# Side-chain replacements in a nanobody modelled against a DUF4258 protein

The target is a bacterial DUF4258 domain-containing protein, possibly represented here by a single domain. Its site consists mainly of strands bearing aromatic and charged side chains, bordered by loops and a helix. The binder is a nanobody with three binding loops, CDR1 to CDR3.

Target sequence: MKIQIDSHTLERAEERGTSEEEINDVIQTGFSVAAKYGRIGKAKVYEFKENRHNRYYEQKRVEVFYTIEGDRMVTVTVYVFYGKWEEAK

Starting nanobody: QVQLVESGGGSVQAGGSLRLSCAASGNTSDVILMGWFRQGPGKEREGVASIILELGRTYYTDSVKGRFTISQDNAKNTIYLQMNSLKPEDTAMYFCAGTTFATRTNLDPDDYDYWGRGTQVTVSS

Structure prediction before any mutation:
Amino acid sequence: MKIQIDSHTLERAEERGTSEEEINDVIQTGFSVAAKYGRIGKAKVYEFKENRHNRYYEQKRVEVFYTIEGDRMVTVTVYVFYGKWEEAK
Amino acid sequence: QVQLVESGGGSVQAGGSLRLSCAASGNTSDVILMGWFRQGPGKEREGVASIILELGRTYYTDSVKGRFTISQDNAKNTIYLQMNSLKPEDTAMYFCAGTTFATRTNLDPDDYDYWGRGTQVTVSS
Repeated sequence: MKIQIDSHTLERAEERGTSEEEINDVIQTGFSVAAKYGRIGKAKVYEFKENRHNRYYEQKRVEVFYTIEGDRMVTVTVYVFYGKWEEAK
Repeated sequence: QVQLVESGGGSVQAGGSLRLSCAASGNTSDVILMGWFRQGPGKEREGVASIILELGRTYYTDSVKGRFTISQDNAKNTIYLQMNSLKPEDTAMYFCAGTTFATRTNLDPDDYDYWGRGTQVTVSS
């Protein structure tokens, strides 16, 4: 199934601190998160260890929301959360 | 460039209810989170509730869970705080706040960029 990342999603990705590469990775290998309006949600936690918004964060969590349209996964939006998460194994 | 205006504060007996409103105006397109914060007499400002506007995911401090509900009306760029079962310790100046980024908890006042002037809530025993 093909992934389609809309240009508006890429603009929000740049503004919020993720990339097309990470969006693809989240869709393919991320864990499920709750979504509204019939959307599918996936998330993944990345090491970050940088400053953002004048504060230091160890990690970021990228959440991608998309729909299935025919044989394509079409992105709707992306969120990035900064902080530290406990990994479940 | 974001203006936040609170309303709905007032005085109420313990056990009563109030509904706060916060209207956002200006350059709001980058605001992804809005929330309610409060500061009681002699206390530091603390997070009460927040919401990711388009996603609708909510966050609450433990002391208000089950009593307070944050909600939104995207058509009016407005968030609400329904406060039920009010207690004297809920007495505080309540502030609306907004920010352009999210964190794990979304209740830390240091993470919020835009602030309203506040509305007083007084709960008498």

All structures and outcomes are computed, and none has been checked by experiment. Numbering is sequential along each chain and follows no antibody scheme. Replacements are always in the binder, and each mutant is built on and compared with the working design, the best so far.

(1) The mutant p.Ile32Asn/p.Ile52Tyr is predicted to be severely damaging. Beforehand, Ile32 in CDR1 grazes target Arg16, and Ile52 in CDR2 rests against target Tyr79 and Phe81. Afterwards, the binder cannot be placed reliably. Tyrosine may be too bulky for this aromatic patch, although asparagine could also be responsible.

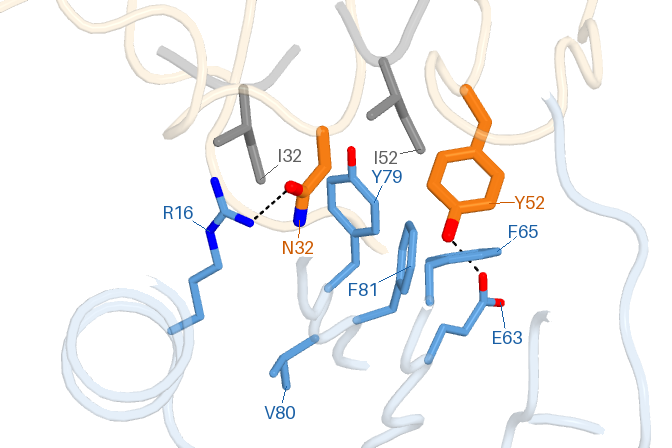
Replacements p.Ile32Asn/p.Ile52Tyr near target Arg16, Tyr79 and Phe81, with old side chains gray, new ones orange and target residues blue. Here and below, any dashes link polar atoms that lie close in one sampled model; the discussion ignores those that don't recur across predictions.

(2) In CDR2, p.Glu54Trp/p.Arg57Thr is expected to be highly damaging. Glu54 only brushes target Tyr79, whereas Arg57 forms a salt bridge with target Glu63, which short, neutral threonine cannot reproduce. That loss or the bulk of tryptophan may explain why no dependable complex emerges.

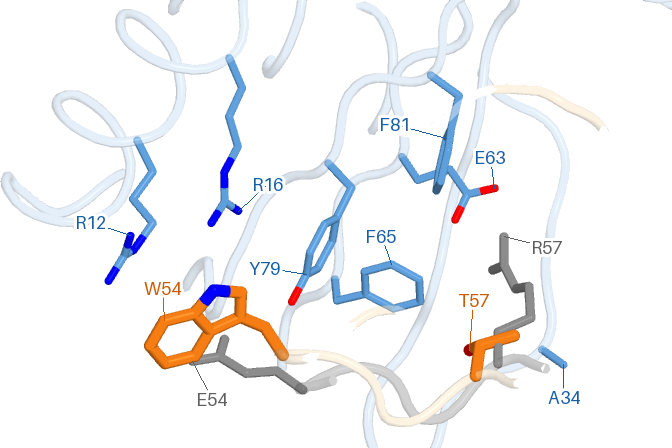
Replacements p.Glu54Trp/p.Arg57Thr near target Glu63 and Tyr79.

(3) Severe damage is predicted for p.Ser29Gly/p.Ile52Met/p.Arg104Pro. Ser29 in CDR1 has no lasting contact, but Arg104 in CDR3 hydrogen-bonds to the backbone of target Tyr82 and Lys84 and lies against Trp85. Proline lacks a backbone NH, and flexible methionine may fit the aromatic patch less well than isoleucine. The mutant's position is too uncertain to test either idea.

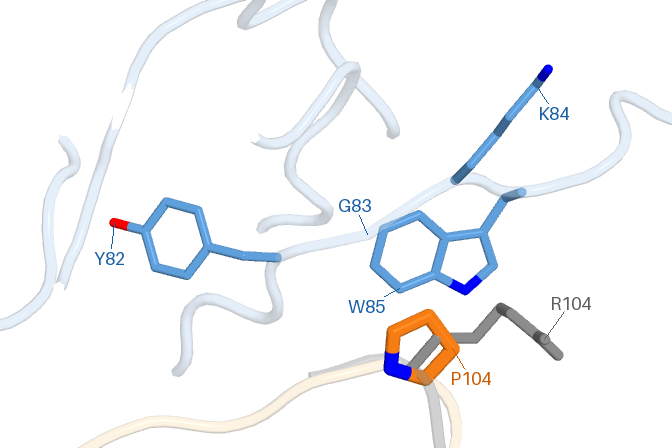
Replacement p.Arg104Pro, laid onto the earlier design's pose, beside target Tyr82, Lys84 and Trp85.

(4) The combination p.Leu55Pro/p.Arg104Ser/p.Asp111Glu is predicted to be strongly damaging. In CDR2, proline retains leucine's contact with target Tyr79 but loses Phe65. Ser104 keeps the backbone pairing with target Tyr82 and the contact with Trp85, but not the bond to Lys84. In CDR3, Glu111 merely skims target Arg55 and Tyr57, whereas aspartate forms a salt bridge with Arg55, suggesting that length matters as well as charge.

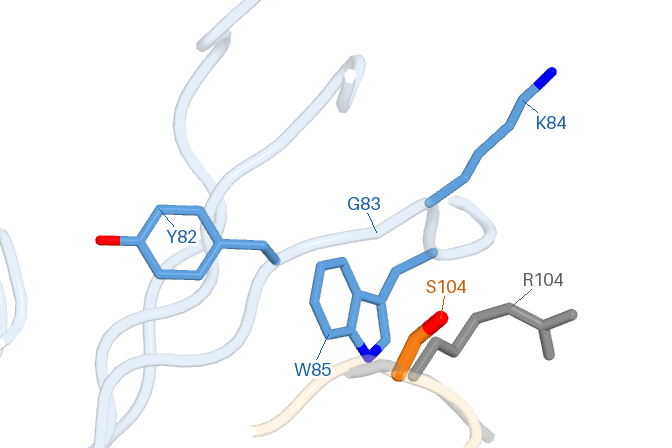
Replacement p.Arg104Ser beside target Tyr82, Lys84 and Trp85.

(5) Within CDR3, p.Thr103Pro/p.Asp111Glu is also computed to be very damaging. Thr103 ordinarily leans on target Tyr57, while Asp111 pairs with target Arg55. No reliable arrangement remains, perhaps because proline constrains the loop beside its backbone bonds to the target, or because glutamate misplaces the charge.

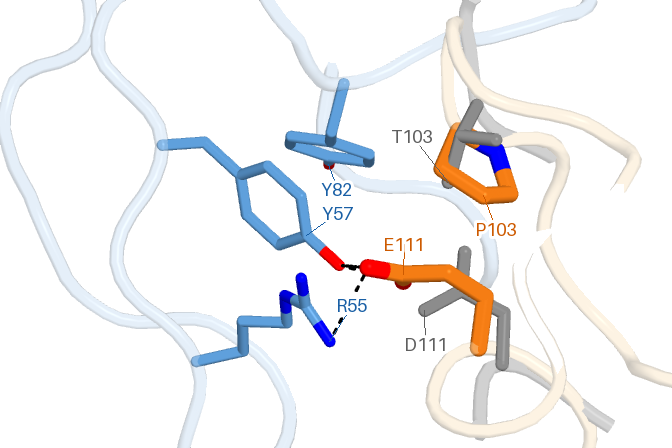
Replacements p.Thr103Pro/p.Asp111Glu near target Arg55, Tyr57 and Tyr82.

(6) For p.Arg57Lys/p.Thr103Gly/p.Asp111Gly, the prediction is heavy damage. The glycines remove the side chains that meet target Tyr57 and Arg55 and probably loosen CDR3. Lysine preserves the charge facing target Glu63, but its adequacy cannot be judged, since the complex is no longer modelled with confidence.

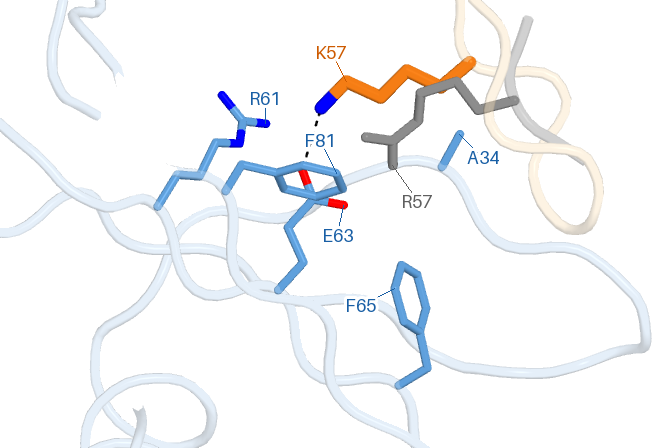
Replacement p.Arg57Lys near target Arg61, Glu63 and Phe65.

(7) The CDR2 pair p.Gly56Arg/p.Tyr59Lys is predicted to be markedly damaging. Gly56 just reaches target Lys36, and arginine now puts a positive charge beside that lysine. Lys59 loses the tyrosine's faint contact with target Phe81. Repulsion is a plausible cause, and new packing between binder Ile32 and target Tyr79 does not compensate.

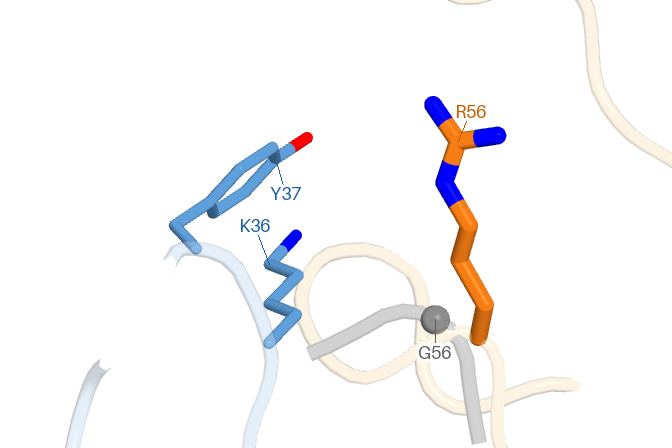
Replacement p.Gly56Arg beside target Lys36 and Tyr37.

(8) Modelling finds p.Leu55Phe/p.Asp111Asn severely damaging. Leu55 sits against target Phe65 and Tyr79, where a rigid ring may not fit. Asparagine resembles Asp111 in shape but lacks the charge that attracts target Arg55. Either change could underlie the failure to find a credible complex.

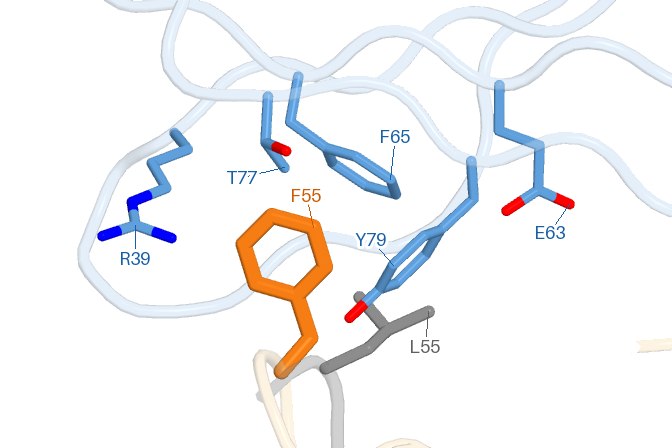
Replacement p.Leu55Phe near target Phe65 and Tyr79.

(9) Likewise, p.Ile32Val/p.Arg104Phe is predicted to be highly damaging, leaving the binder's placement uncertain. Valine shortens a side chain that scarcely reaches target Arg16. Phenylalanine might pack against target Trp85, but it has no side-chain donor for the backbone of Lys84, which may be the greater loss.

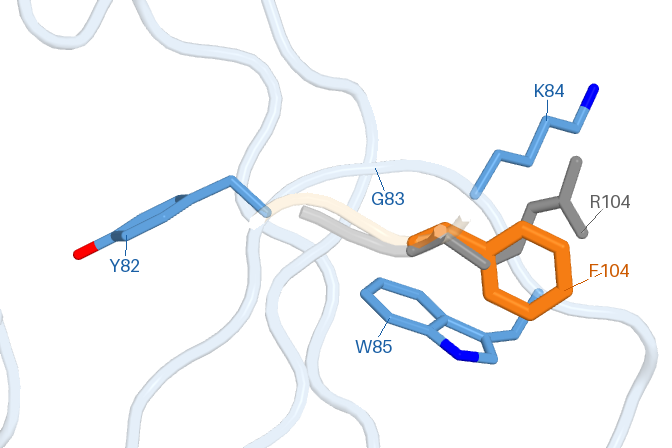
Replacement p.Arg104Phe beside target Tyr82, Lys84 and Trp85.

(10) The CDR3 mutant p.Thr100Asp/p.Pro109Val is predicted to be advantageous and becomes the working design. Neither original residue steadily touches the target; Asp100 now grazes target His53, while Val109 stays clear. Elsewhere, binder Ile32 settles against target Arg16 and Tyr79, and binder Leu55 gains a backbone hydrogen bond to target Lys36. The benefit may therefore be indirect, arising from how the loops sit.

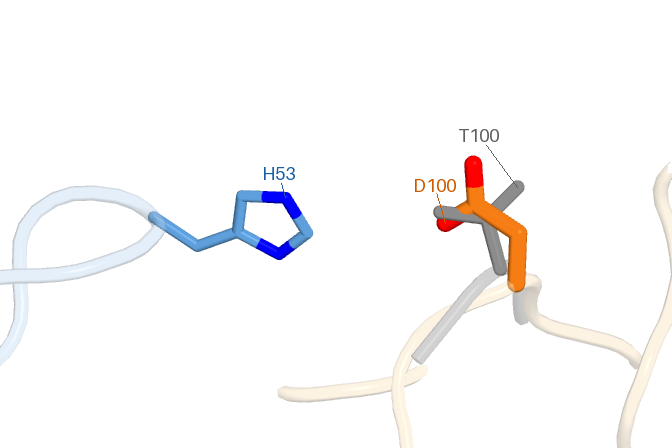
Replacement p.Thr100Asp beside target His53.

(11) On this background, p.Leu55Phe/p.Arg104Leu is expected to be severely damaging. Leu55 engages target Lys36, Phe65 and Tyr79, and Arg104 engages target Tyr82, Lys84 and Trp85, but the mutant yields no trustworthy interface. Crowding at position 55 and lost hydrogen bonding at 104 would agree with earlier mutants, though neither is tested alone.

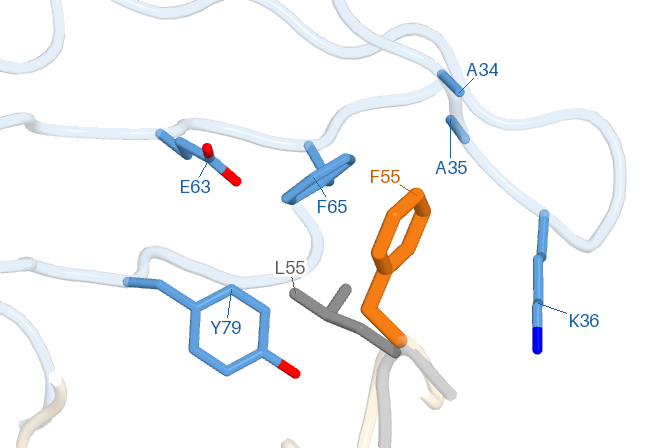
Replacement p.Leu55Phe near target Lys36, Phe65 and Tyr79.

(12) An advantage is predicted for p.Asp100Ala/p.Asp110Gly, and both CDR3 replacements are carried forward. Ala100 gives up the light contact with target His53, and position 110 moves from brushing target Arg55 to brushing His53. Binder Asp111 gains a hydrogen bond to target Tyr57, and binder Asp113 one to His53. The aspartate at 100 is evidently dispensable, and smaller, neutral residues may let the remaining acids align better.

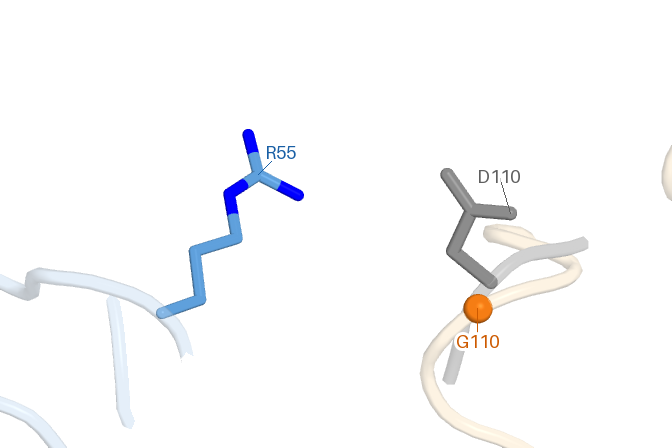
Replacement p.Asp110Gly near target Arg55.

(13) Again in CDR3, p.Thr99Val/p.Ala102Leu/p.Thr105Asn is computed to be advantageous and becomes the working design. Leu102 keeps alanine's backbone bond to target Tyr82 and its contact with Phe81, and also reaches Tyr79. Val99 now skims target His53, while position 105 still has no steady partner. Fuller coverage of the aromatic patch is a likely, though not isolated, cause. The gain comes despite binder Ile32 leaving target Tyr79, binder Asp111 losing its bond to target Tyr57, and binder Arg57 nearing the like-charged target Arg61.

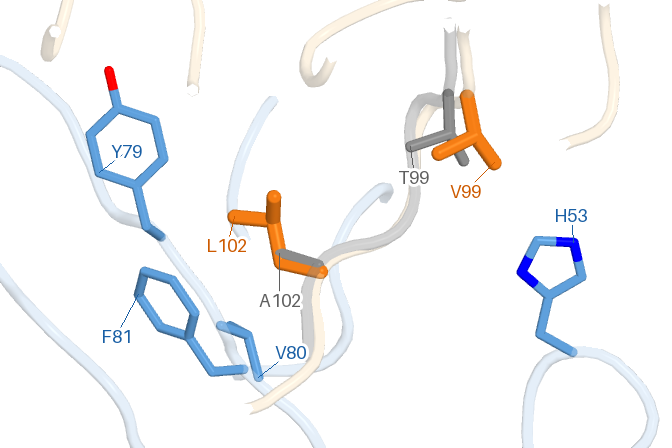
Replacements p.Thr99Val/p.Ala102Leu near target His53, Tyr79 and Phe81.

(14) The mutant p.Ser29Asp/p.Val99Thr/p.Arg104Pro is predicted to be damaging. Position 29 remains without a contact, and Thr99 loses valine's slight touch on target His53. Pro104 lies against target Gly83 and Trp85 but forms neither of arginine's hydrogen bonds, and binder Thr103 leaves target Tyr57. Nonpolar contact seems a poor substitute for these bonds.

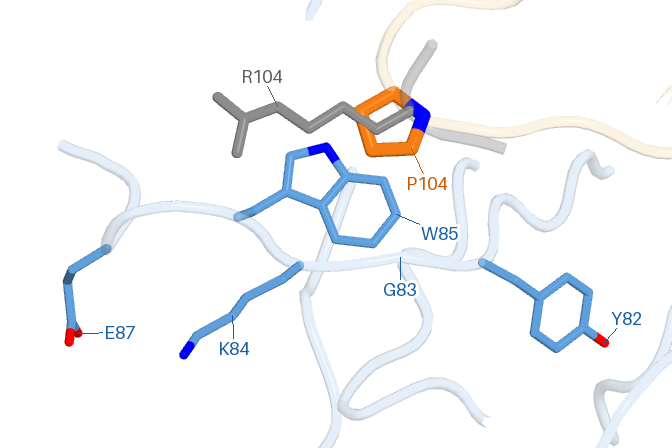
Replacement p.Arg104Pro beside target Tyr82, Gly83, Lys84 and Trp85.

(15) With Val99 retained, p.Ser29Asp/p.Arg104Pro is still expected to be damaging, so the reversion at 99 is not needed for the decline. Pro104 again exchanges the bonds to target Tyr82 and Lys84 for contact with Gly83, while keeping Trp85. Binder Thr103 loses target Tyr57, and binder Leu55 loses its bond to target Lys36. Proline is the likelier cause, as Asp29 has no steady target contact.

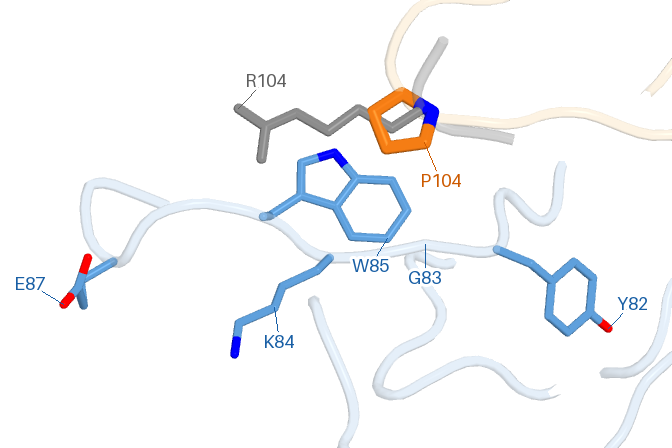
Replacement p.Arg104Pro near target Tyr82, Lys84, Trp85 and Glu87.

(16) For p.Ile32Phe/p.Ile52Asp/p.Arg57Leu, severe damage is predicted. Phenylalanine enlarges the residue against target Arg16, and aspartate puts a charge where isoleucine meets target Tyr79 and Phe81. Leucine removes the positive charge near target Arg61, but also the salt bridge with Glu63. No convincing complex forms, so these effects cannot be separated.

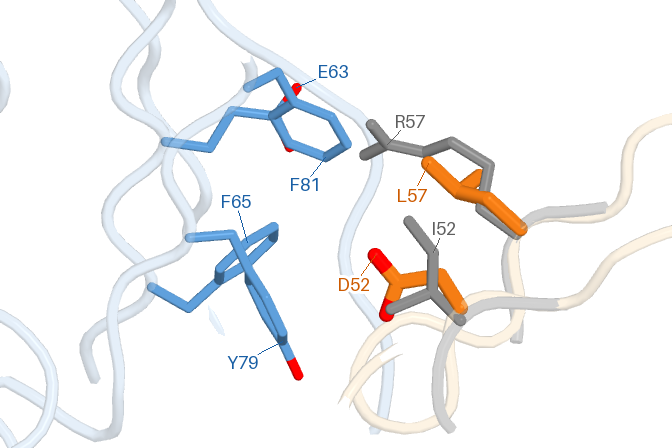
Replacements p.Ile52Asp/p.Arg57Leu, laid onto the earlier design's pose, near target Glu63, Tyr79 and Phe81.

The best design overall is mutant 13, which differs from the start by p.Thr99Val/p.Thr100Ala/p.Ala102Leu/p.Thr105Asn/p.Pro109Val/p.Asp110Gly, all in CDR3. Its predicted interface is confident and far better than the starting one.

Final nanobody: QVQLVESGGGSVQAGGSLRLSCAASGNTSDVILMGWFRQGPGKEREGVASIILELGRTYYTDSVKGRFTISQDNAKNTIYLQMNSLKPEDTAMYFCAGVAFLTRNNLDVGDYDYWGRGTQVTVSS

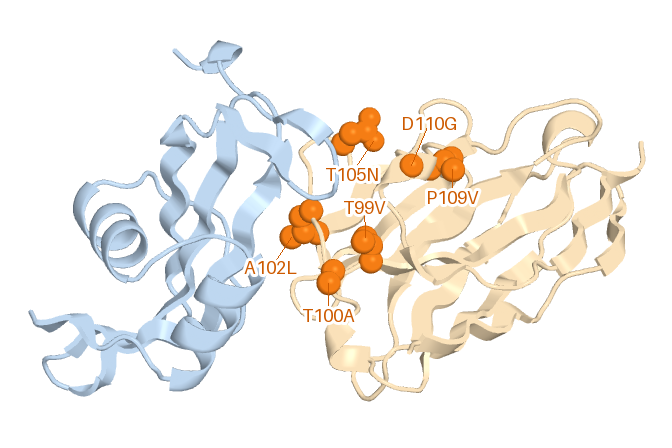
The whole final complex, with the target pale blue, the binder pale orange and side chains that differ from the start as orange spheres.

Against this target, the predictions favor aliphatic side chains on the aromatic patch: binder Ile52 and Leu102 on target Tyr79 and Phe81, and binder Leu55 on target Phe65 and Tyr79. In CDR3, they favor an aromatic Phe101 among target Arg52, His53, Tyr57 and Tyr82, and Thr103 against Tyr57. Binder positions 102 and 104 should remain able to pair with the backbone of target Tyr82, with arginine at 104 also engaging Lys84 and Trp85.

Around this core, the favored charges are binder Arg57 opposite target Glu63, and binder Asp108 and Asp111 opposite target Arg55. Binder Asp113 bonds to target His53, binder Ile32 rests on target Arg16, and binder Glu54 and Leu55 make backbone hydrogen bonds to target Lys36.

Although replacements are only ever assessed in combination, the predictions argue against proline at 55, 103 or 104, rings at 52 or 55, charge at 52, positive charge beside target Lys36, and any disturbance of the salt bridges. They favor instead adjusting loosely engaged CDR3 positions and extending nonpolar contact at 102 while preserving the backbone pairing.